Target, an acetyltransferase-like protein from Actinomycetes: MGELDHEQLIRWCSEFAAAVGEAPSVDAASWADTRFADKRFTFWEAPDGTPVSMAGSTSMVGGMIRVDPVYTPAHLRGRGYAGAVTIEVSRAALAAGATEVVLFTDPANTTSNALYQRIGYLPLTDFAGYDFRGVCG

Starting design, an 80-residue minibinder: MEILEIMEDLNNPDYIYAPVDFSEDGKPKTGLLLKKRNSDSDFILPSADGKYVKLSAKEVEKLLKKRKPSKILILFSLKN

In silico complex, binder last:
Amino acid sequence: MGELDHEQLIRWCSEFAAAVGEAPSVDAASWADTRFADKRFTFWEAPDGTPVSMAGSTSMVGGMIRVDPVYTPAHLRGRGYAGAVTIEVSRAALAAGATEVVLFTDPANTTSNALYQRIGYLPLTDFAGYDFRGVCG
Amino acid sequence: MEILEIMEDLNNPDYIYAPVDFSEDGKPKTGLLLKKRNSDSDFILPSADGKYVKLSAKEVEKLLKKRKPSKILILFSLKN
């Protein structure tokens, strides 16, 4: 069992959705089970053992693993935690035999993007995202 | 049923990101799955109700025609 605490995972997935403007339209557990199905989650912990960031990774498809999501609570951002957990998950994916690891990132995340490039990530292409989520109030 | 998201490759517009596909044993898998916009196979997309929605290429194009992009993302790649 690679999961530390299922209820904590659900809470952070809900916080992630809220942070990115994606309010779940069903209960958080059902939404998280679908949105993050088939993913292994890795948590980065402070020295006292408190989780401070998480990253999900997909199963391997065609030699490729995708890192998604990467989440750090708002009050803990700017301390390098997202970069640290991403490095760990990326290293683990390569060690598991992936020929390529990929992630989507916001160009505005300049500190994290610079860190990704320092560990060997290269920008490959740009994507336009179309959001079709329902109207909330 | 509400689709969460579709992503379009800006530098290779013949392709769309398909976040879910089916494995050989019929189980859904998430990953980075680039499929041609005019693919003969359906696109499998997560929906807001916690399920998956199957759309034809025509249905995907119809959705994209009505919308403007809400964000731009960079795909980063790390090779072994």

The site centers on two target strands, Glu100 to Thr105 and Leu122 to Asp131. The binder's last strand makes backbone hydrogen bonds with both, while its first strand runs along target Ala128 to Phe132. All structures here are computed, and every verdict on binding is a prediction from a modeled interface, not a measurement. Each variant mutates the current lead, initially the starting design, and its mutations are kept only where stated.

What does P19I + L32R do to the starting design? Predicted binding is improved, and this variant becomes the current lead. In the binder's second strand, Pro19 only grazes target Arg66, whereas Ile19 packs against target Met64 and Phe104. On the third strand, Arg32 keeps leucine's contact with Met64 and adds a salt bridge to target Glu100. Either the hydrophobic packing or the charge pairing could account for the gain.

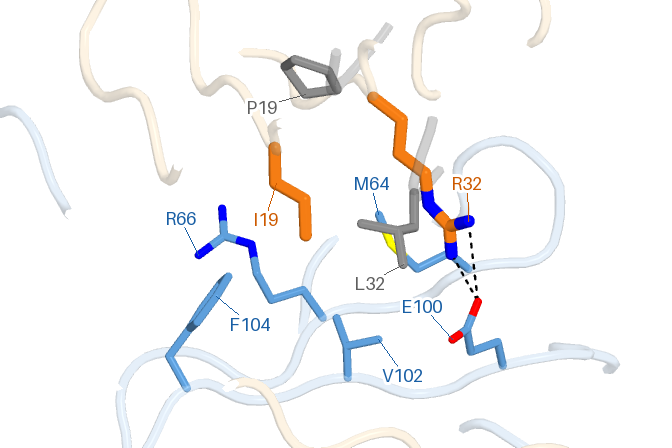
P19I + L32R near target Met64, Glu100 and Phe104, with the old binder overlaid on the new pose, old side chains gray, new ones orange and target residues blue. Dashes in these pictures mark polar contacts in a single prediction; only those that persist from model to model count as bonds in the text.

How does L78I fare in the binder's last strand? It is predicted to be neutral. Isoleucine keeps the backbone bond to target Val101 and the packing on Gly120 and Tyr121. It no longer reaches target Leu94, a contact that appears dispensable.

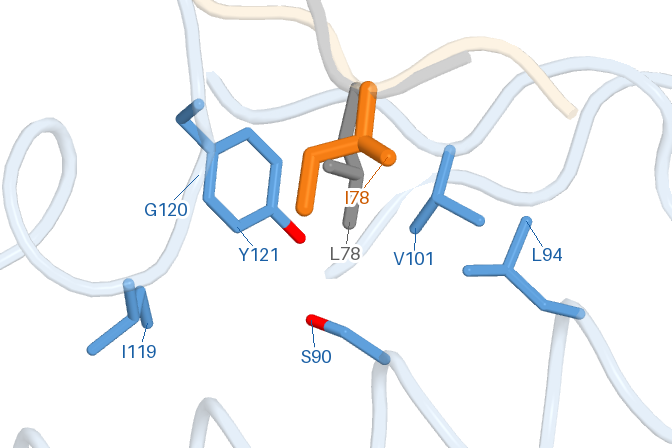
L78I near target Leu94, Val101, Gly120 and Tyr121.

What follows from L4K + D9V + P46L? The result is a large predicted loss, and the model finds no reliable placement for the binder. In the lead, binder Leu4 bonds to the backbone of target Phe132 and packs on Arg133, Asp9 rests on target Phe127, and Pro46 hardly meets the target. Lysine beside Arg133 might be repelled, but no single mutation can be blamed.

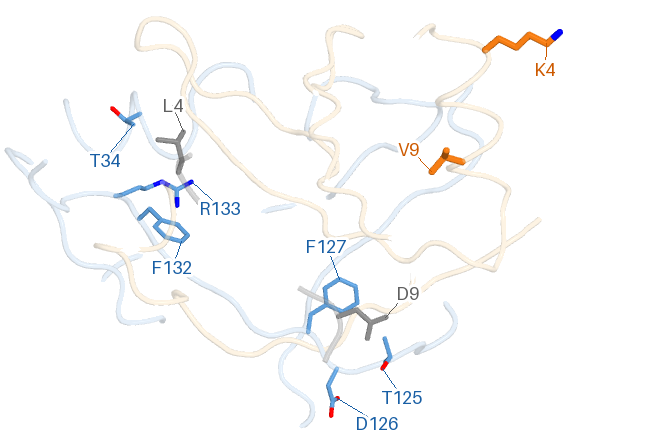
L4K and D9V overlaid on the earlier pose, near target Phe127, Phe132 and Arg133.

Does R32K, which keeps the positive charge, change anything? It is predicted to be harmless. Binder Lys32 loses the salt bridge to target Glu100 and merely brushes Val61, Gly62 and Met64, which suggests that the lead does not depend on that bridge.

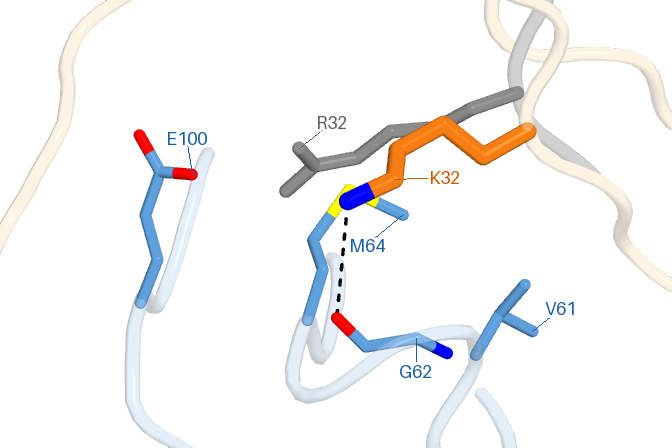
R32K near target Val61, Gly62, Met64 and Glu100.

What about K71H + L73Y + F76Y, all in the last strand? Together they are predicted to diminish binding. Binder His71 lacks lysine's salt bridge to target Glu22, and Tyr73 trades target Thr105 and Asp106 for Gly129. Binder Tyr76 gains hydrogen bonds to target Asn113 and Gln117 but loses Tyr116. The new bonds apparently fail to offset the other changes.

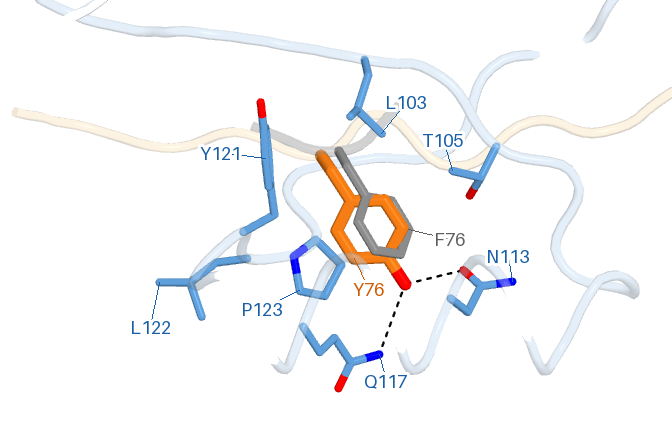
F76Y near target Leu103, Asn113, Gln117 and Tyr121.

How does the lead respond to L4E + I72V? Predicted binding is sharply reduced. Binder Glu4 holds no lasting contact, and Val72 sits on target Asp126, where isoleucine sat on Ala128. The pose shifts, with binder Gly31 and Leu33 taking over the first strand's backbone bonds to target Phe132 and Tyr130.

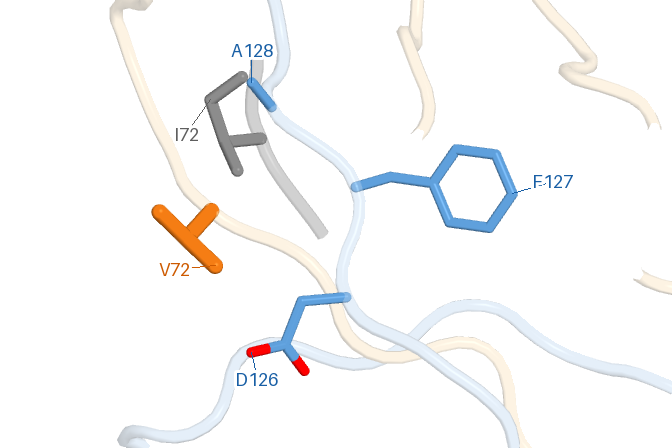
I72V near target Asp126, Phe127 and Ala128.

And L4E + L64V? This pair is predicted to be very harmful. In the binder's helix, Val64 still packs on target Tyr130 as leucine did, but Glu4 disengages and the same rearrangement appears. Since both shifted variants share L4E, the likely cause is a charge where the first strand needs a hydrophobic side chain.

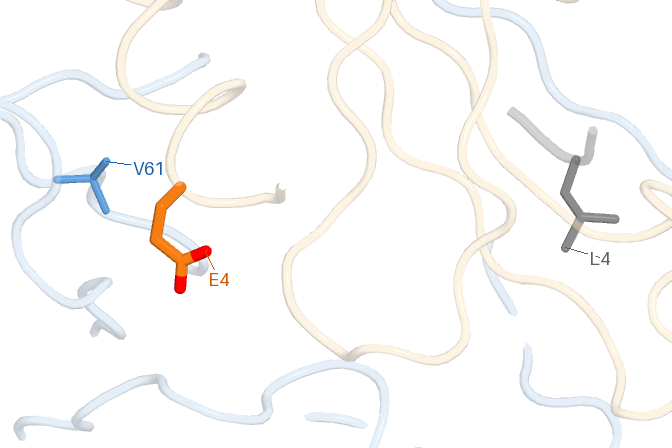
L4E near target Val61, with the old binder overlaid on the new pose.

What comes of L4I + M7L + F76Y? The combination is predicted to be deleterious. Binder Ile4 preserves leucine's contacts. Binder Leu7 keeps target Phe104 and Phe127 but lacks methionine's reach to Ala128 and Gly129, while Tyr76 again bonds to target Asn113 and Gln117. Lost packing at position 7 or the cost of burying a hydroxyl at 76 could be responsible.

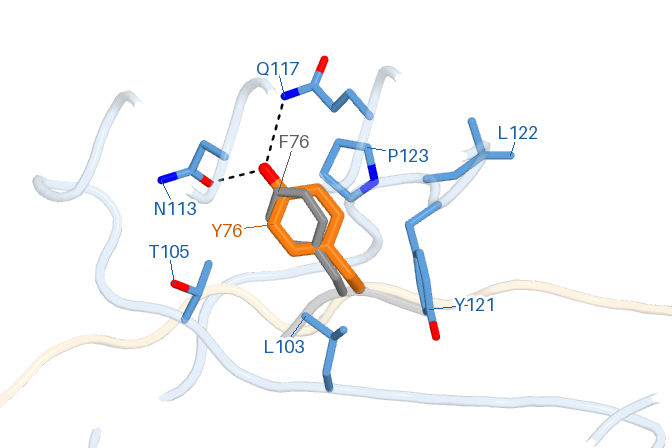
F76Y among target Thr105, Asn113, Gln117 and Pro123.

Where does L4F + E8V leave the design? It brings a predicted loss. Both first-strand residues keep their backbone bonds, and binder Val8 adds packing on target Tyr130. Binder Phe4 moves from target Arg133 onto Phe132, and binder Ile3 loses its own contact there. The ring may displace its neighbor, although the two mutations are not separated.

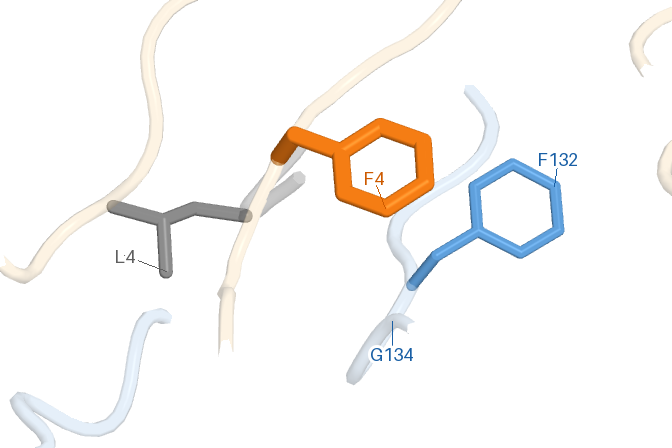
L4F near target Phe132 and Gly134, with the old binder overlaid on the new pose.

What is the effect of I74V + F76V, two smaller side chains in the last strand? Predicted binding is essentially unchanged. Binder Val74 retains target Pro107 and Pro123. Binder Val76 gives up target Thr105 and the helix residues Asn113, Tyr116 and Gln117, yet still packs on Leu103, Tyr121 and Pro123. Both backbone bonds survive, so strand pairing and modest hydrophobic cover seem sufficient here.

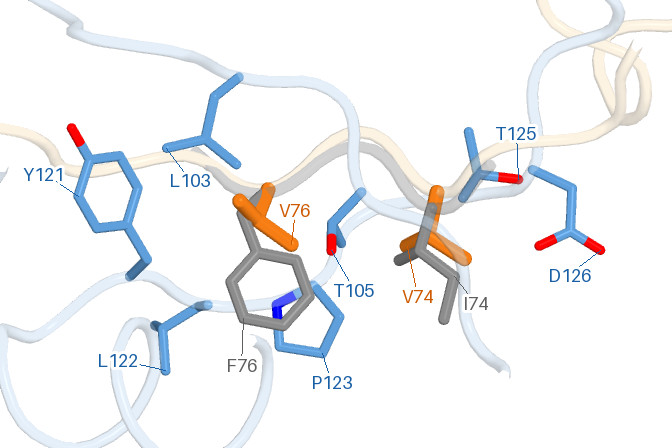
I74V + F76V near target Leu103, Thr105, Tyr121 and Pro123.

What happens with I6D? It is predicted to diminish binding severely. Binder Ile6 bonds to the backbone of target Tyr130 and packs on Phe132, whereas Asp6 makes no stable contact. The pose shifts, and binder Ile3 and Leu4 also lose Phe132. A small, charged side chain is probably a poor partner for this aromatic surface.

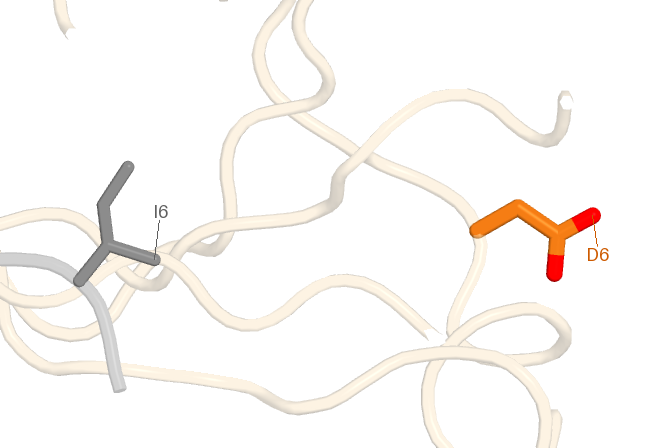
I6D with the old binder overlaid on the new pose, and no target residue close enough to draw.

How does E5Y, next along the same strand, compare with the lead? Predicted binding is reduced. Binder Glu5 lies near the like charge of target Glu22. Tyrosine removes that pairing and packs on target Gly129, Tyr130, Asp131 and Arg133, while binder Lys71 loses its packing on Gly129. These mostly favorable-looking changes do not explain the loss.

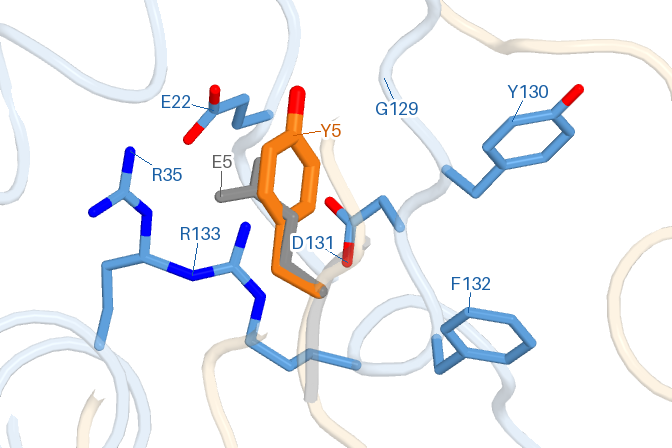
E5Y near target Glu22, Gly129, Tyr130, Asp131 and Arg133.

What does L64Y do in the binder's helix? It is predicted to be harmful. Tyrosine packs on target Tyr130 just as leucine does, so the contacts offer no clear reason. The larger, more polar ring may simply fit less well.

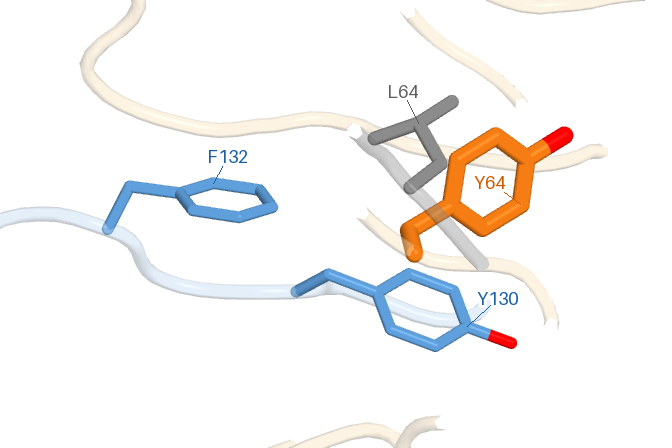
L64Y near target Tyr130 and Phe132, with the old binder overlaid on the new pose.

Does S77L matter in the last strand? The mutation is predicted to be neutral. Binder Leu77 replaces serine's hydrogen bond to target Glu100 with packing, and keeps both the Leu124 contact and the backbone bond to Leu122. This position seems to accept polar or nonpolar side chains.

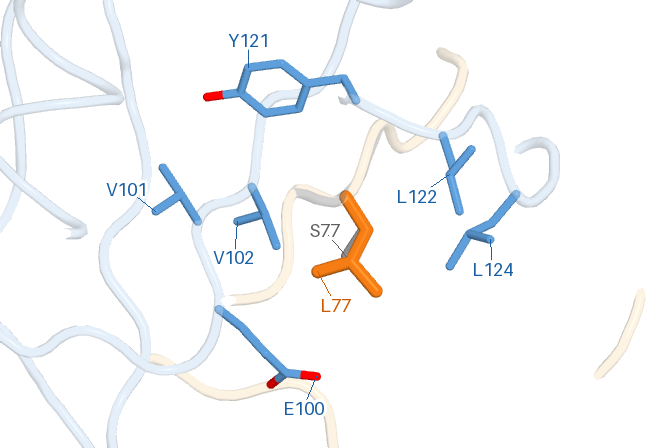
S77L near target Glu100, Leu122 and Leu124.

And L75Y, two residues earlier? Predicted binding stays about level. Like leucine, binder Tyr75 covers target Val102, Phe104 and Phe127. It adds packing on target Leu124 and Thr125 and a hydrogen bond to Glu100. There appears to be room for a ring, but no net reward.

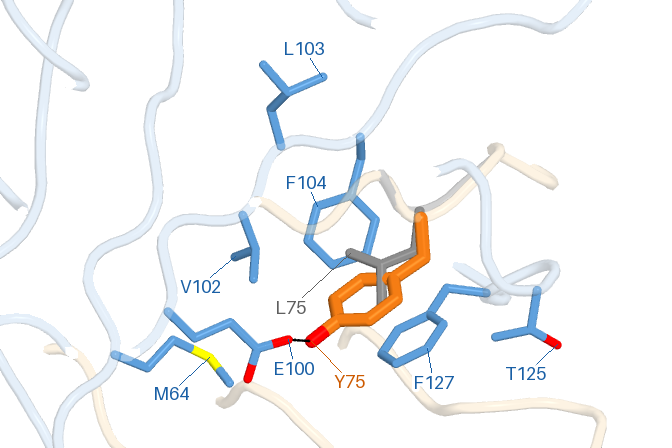
L75Y near target Glu100, Val102, Phe104 and Phe127.

How does L4W fare? It gives a large predicted loss. Binder Trp4 still touches target Arg133 and reaches Trp31 and Arg35, but the backbone bond to Phe132 is gone. Binder Ile19 also loses target Phe104. The bulky ring probably pulls the strand out of its pairing, so hydrophobicity alone is not enough at position 4.

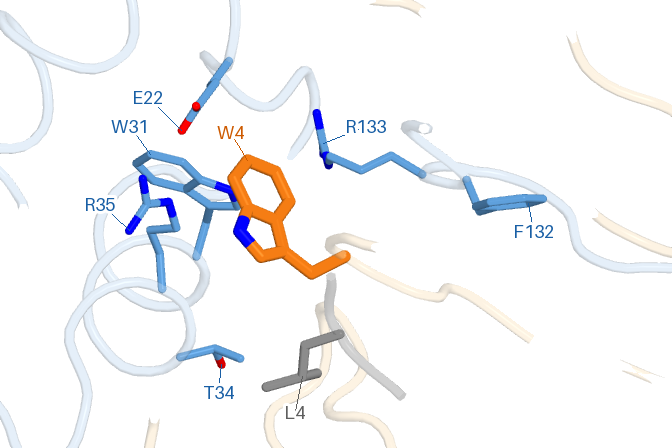
L4W near target Trp31, Arg35, Phe132 and Arg133.

What results from L73R in the last strand? It is predicted to boost binding, and this variant becomes the current lead. Binder Arg73 keeps the packing on target Phe104 and Thr105 and the backbone bond to Phe127, losing only the Asp106 contact. That does not explain the gain, though a positive charge may suit nearby target Glu22 and Asp106.

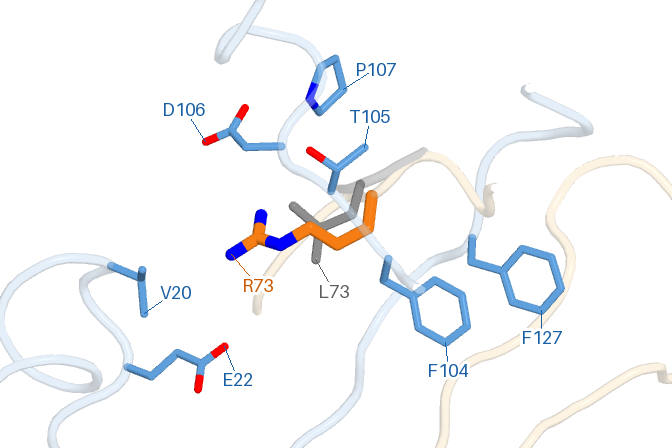
L73R near target Glu22, Phe104, Thr105 and Asp106.

What does L10I + K29Y + L78I do on top of that? The set is predicted to be beneficial, and all three mutations are kept. In the loop after the binder's first strand, Ile10 holds target Asp126 and Ala128 but loses Phe127. Binder Tyr29, like lysine, only skims target Asp38, although binder Thr30 gains a hydrogen bond to it. Binder Ile78 again gives up target Leu94. Because L78I alone is predicted to be neutral in the earlier lead, the other two are likelier contributors, but neither is isolated.

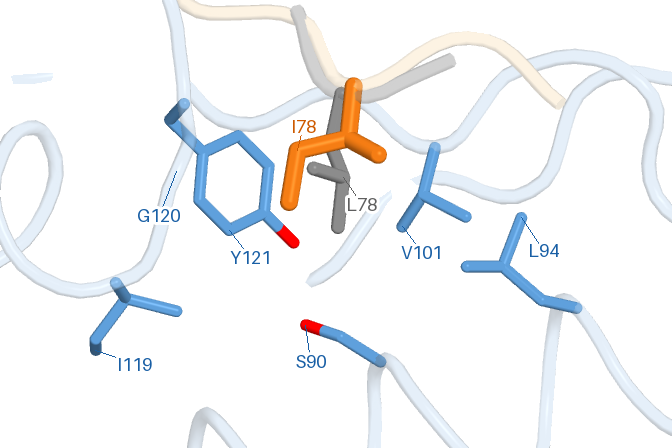
L78I beside target Leu94, Val101, Gly120 and Tyr121.

This variant is the best overall and carries L10I + P19I + K29Y + L32R + L73R + L78I: MEILEIMEDINNPDYIYAIVDFSEDGKPYTGRLLKKRNSDSDFILPSADGKYVKLSAKEVEKLLKKRKPSKIRILFSIKN

Its predicted binding is far better than the starting design's, and its interface is modeled with confidence. In this model, binder Arg73 forms a salt bridge with target Glu22 and a hydrogen bond to the backbone of Val20, a plausible reason for its benefit. Binder Arg32 retains only its packing on target Met64.

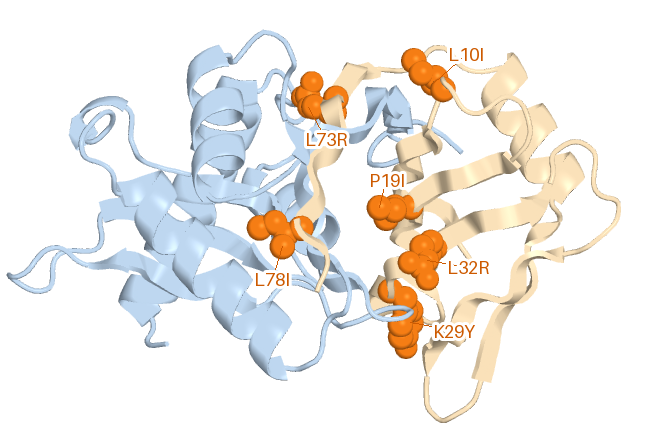
The final complex, target pale blue and binder pale orange, with side chains that differ from the start as orange spheres.

For this target, the predictions favor a binder that pairs backbone to backbone through positions 4, 6, 8 and 10 and along 70 to 80. They favor leucine at 4 and isoleucine at 6, against target Arg133 and Phe132, and leucine at 64 on target Tyr130. Binder Met7, Ile19 and Leu75 supply hydrophobic cover for target Phe104, while arginine is preferred at 73, near target Glu22. There is more freedom at binder positions 74 to 78, which accept the aliphatic replacements tried and tyrosine at 75, and at 32, where lysine serves as well as arginine.

The predictions argue against aspartate at 6, tryptophan at 4 and tyrosine at 5 or 64. Charges at 4 and tyrosine at 76 are also suspect, though tested only in combinations. Extra side-chain contacts often bring no predicted gain, and the largest predicted losses come when the first strand's backbone pairing is disturbed.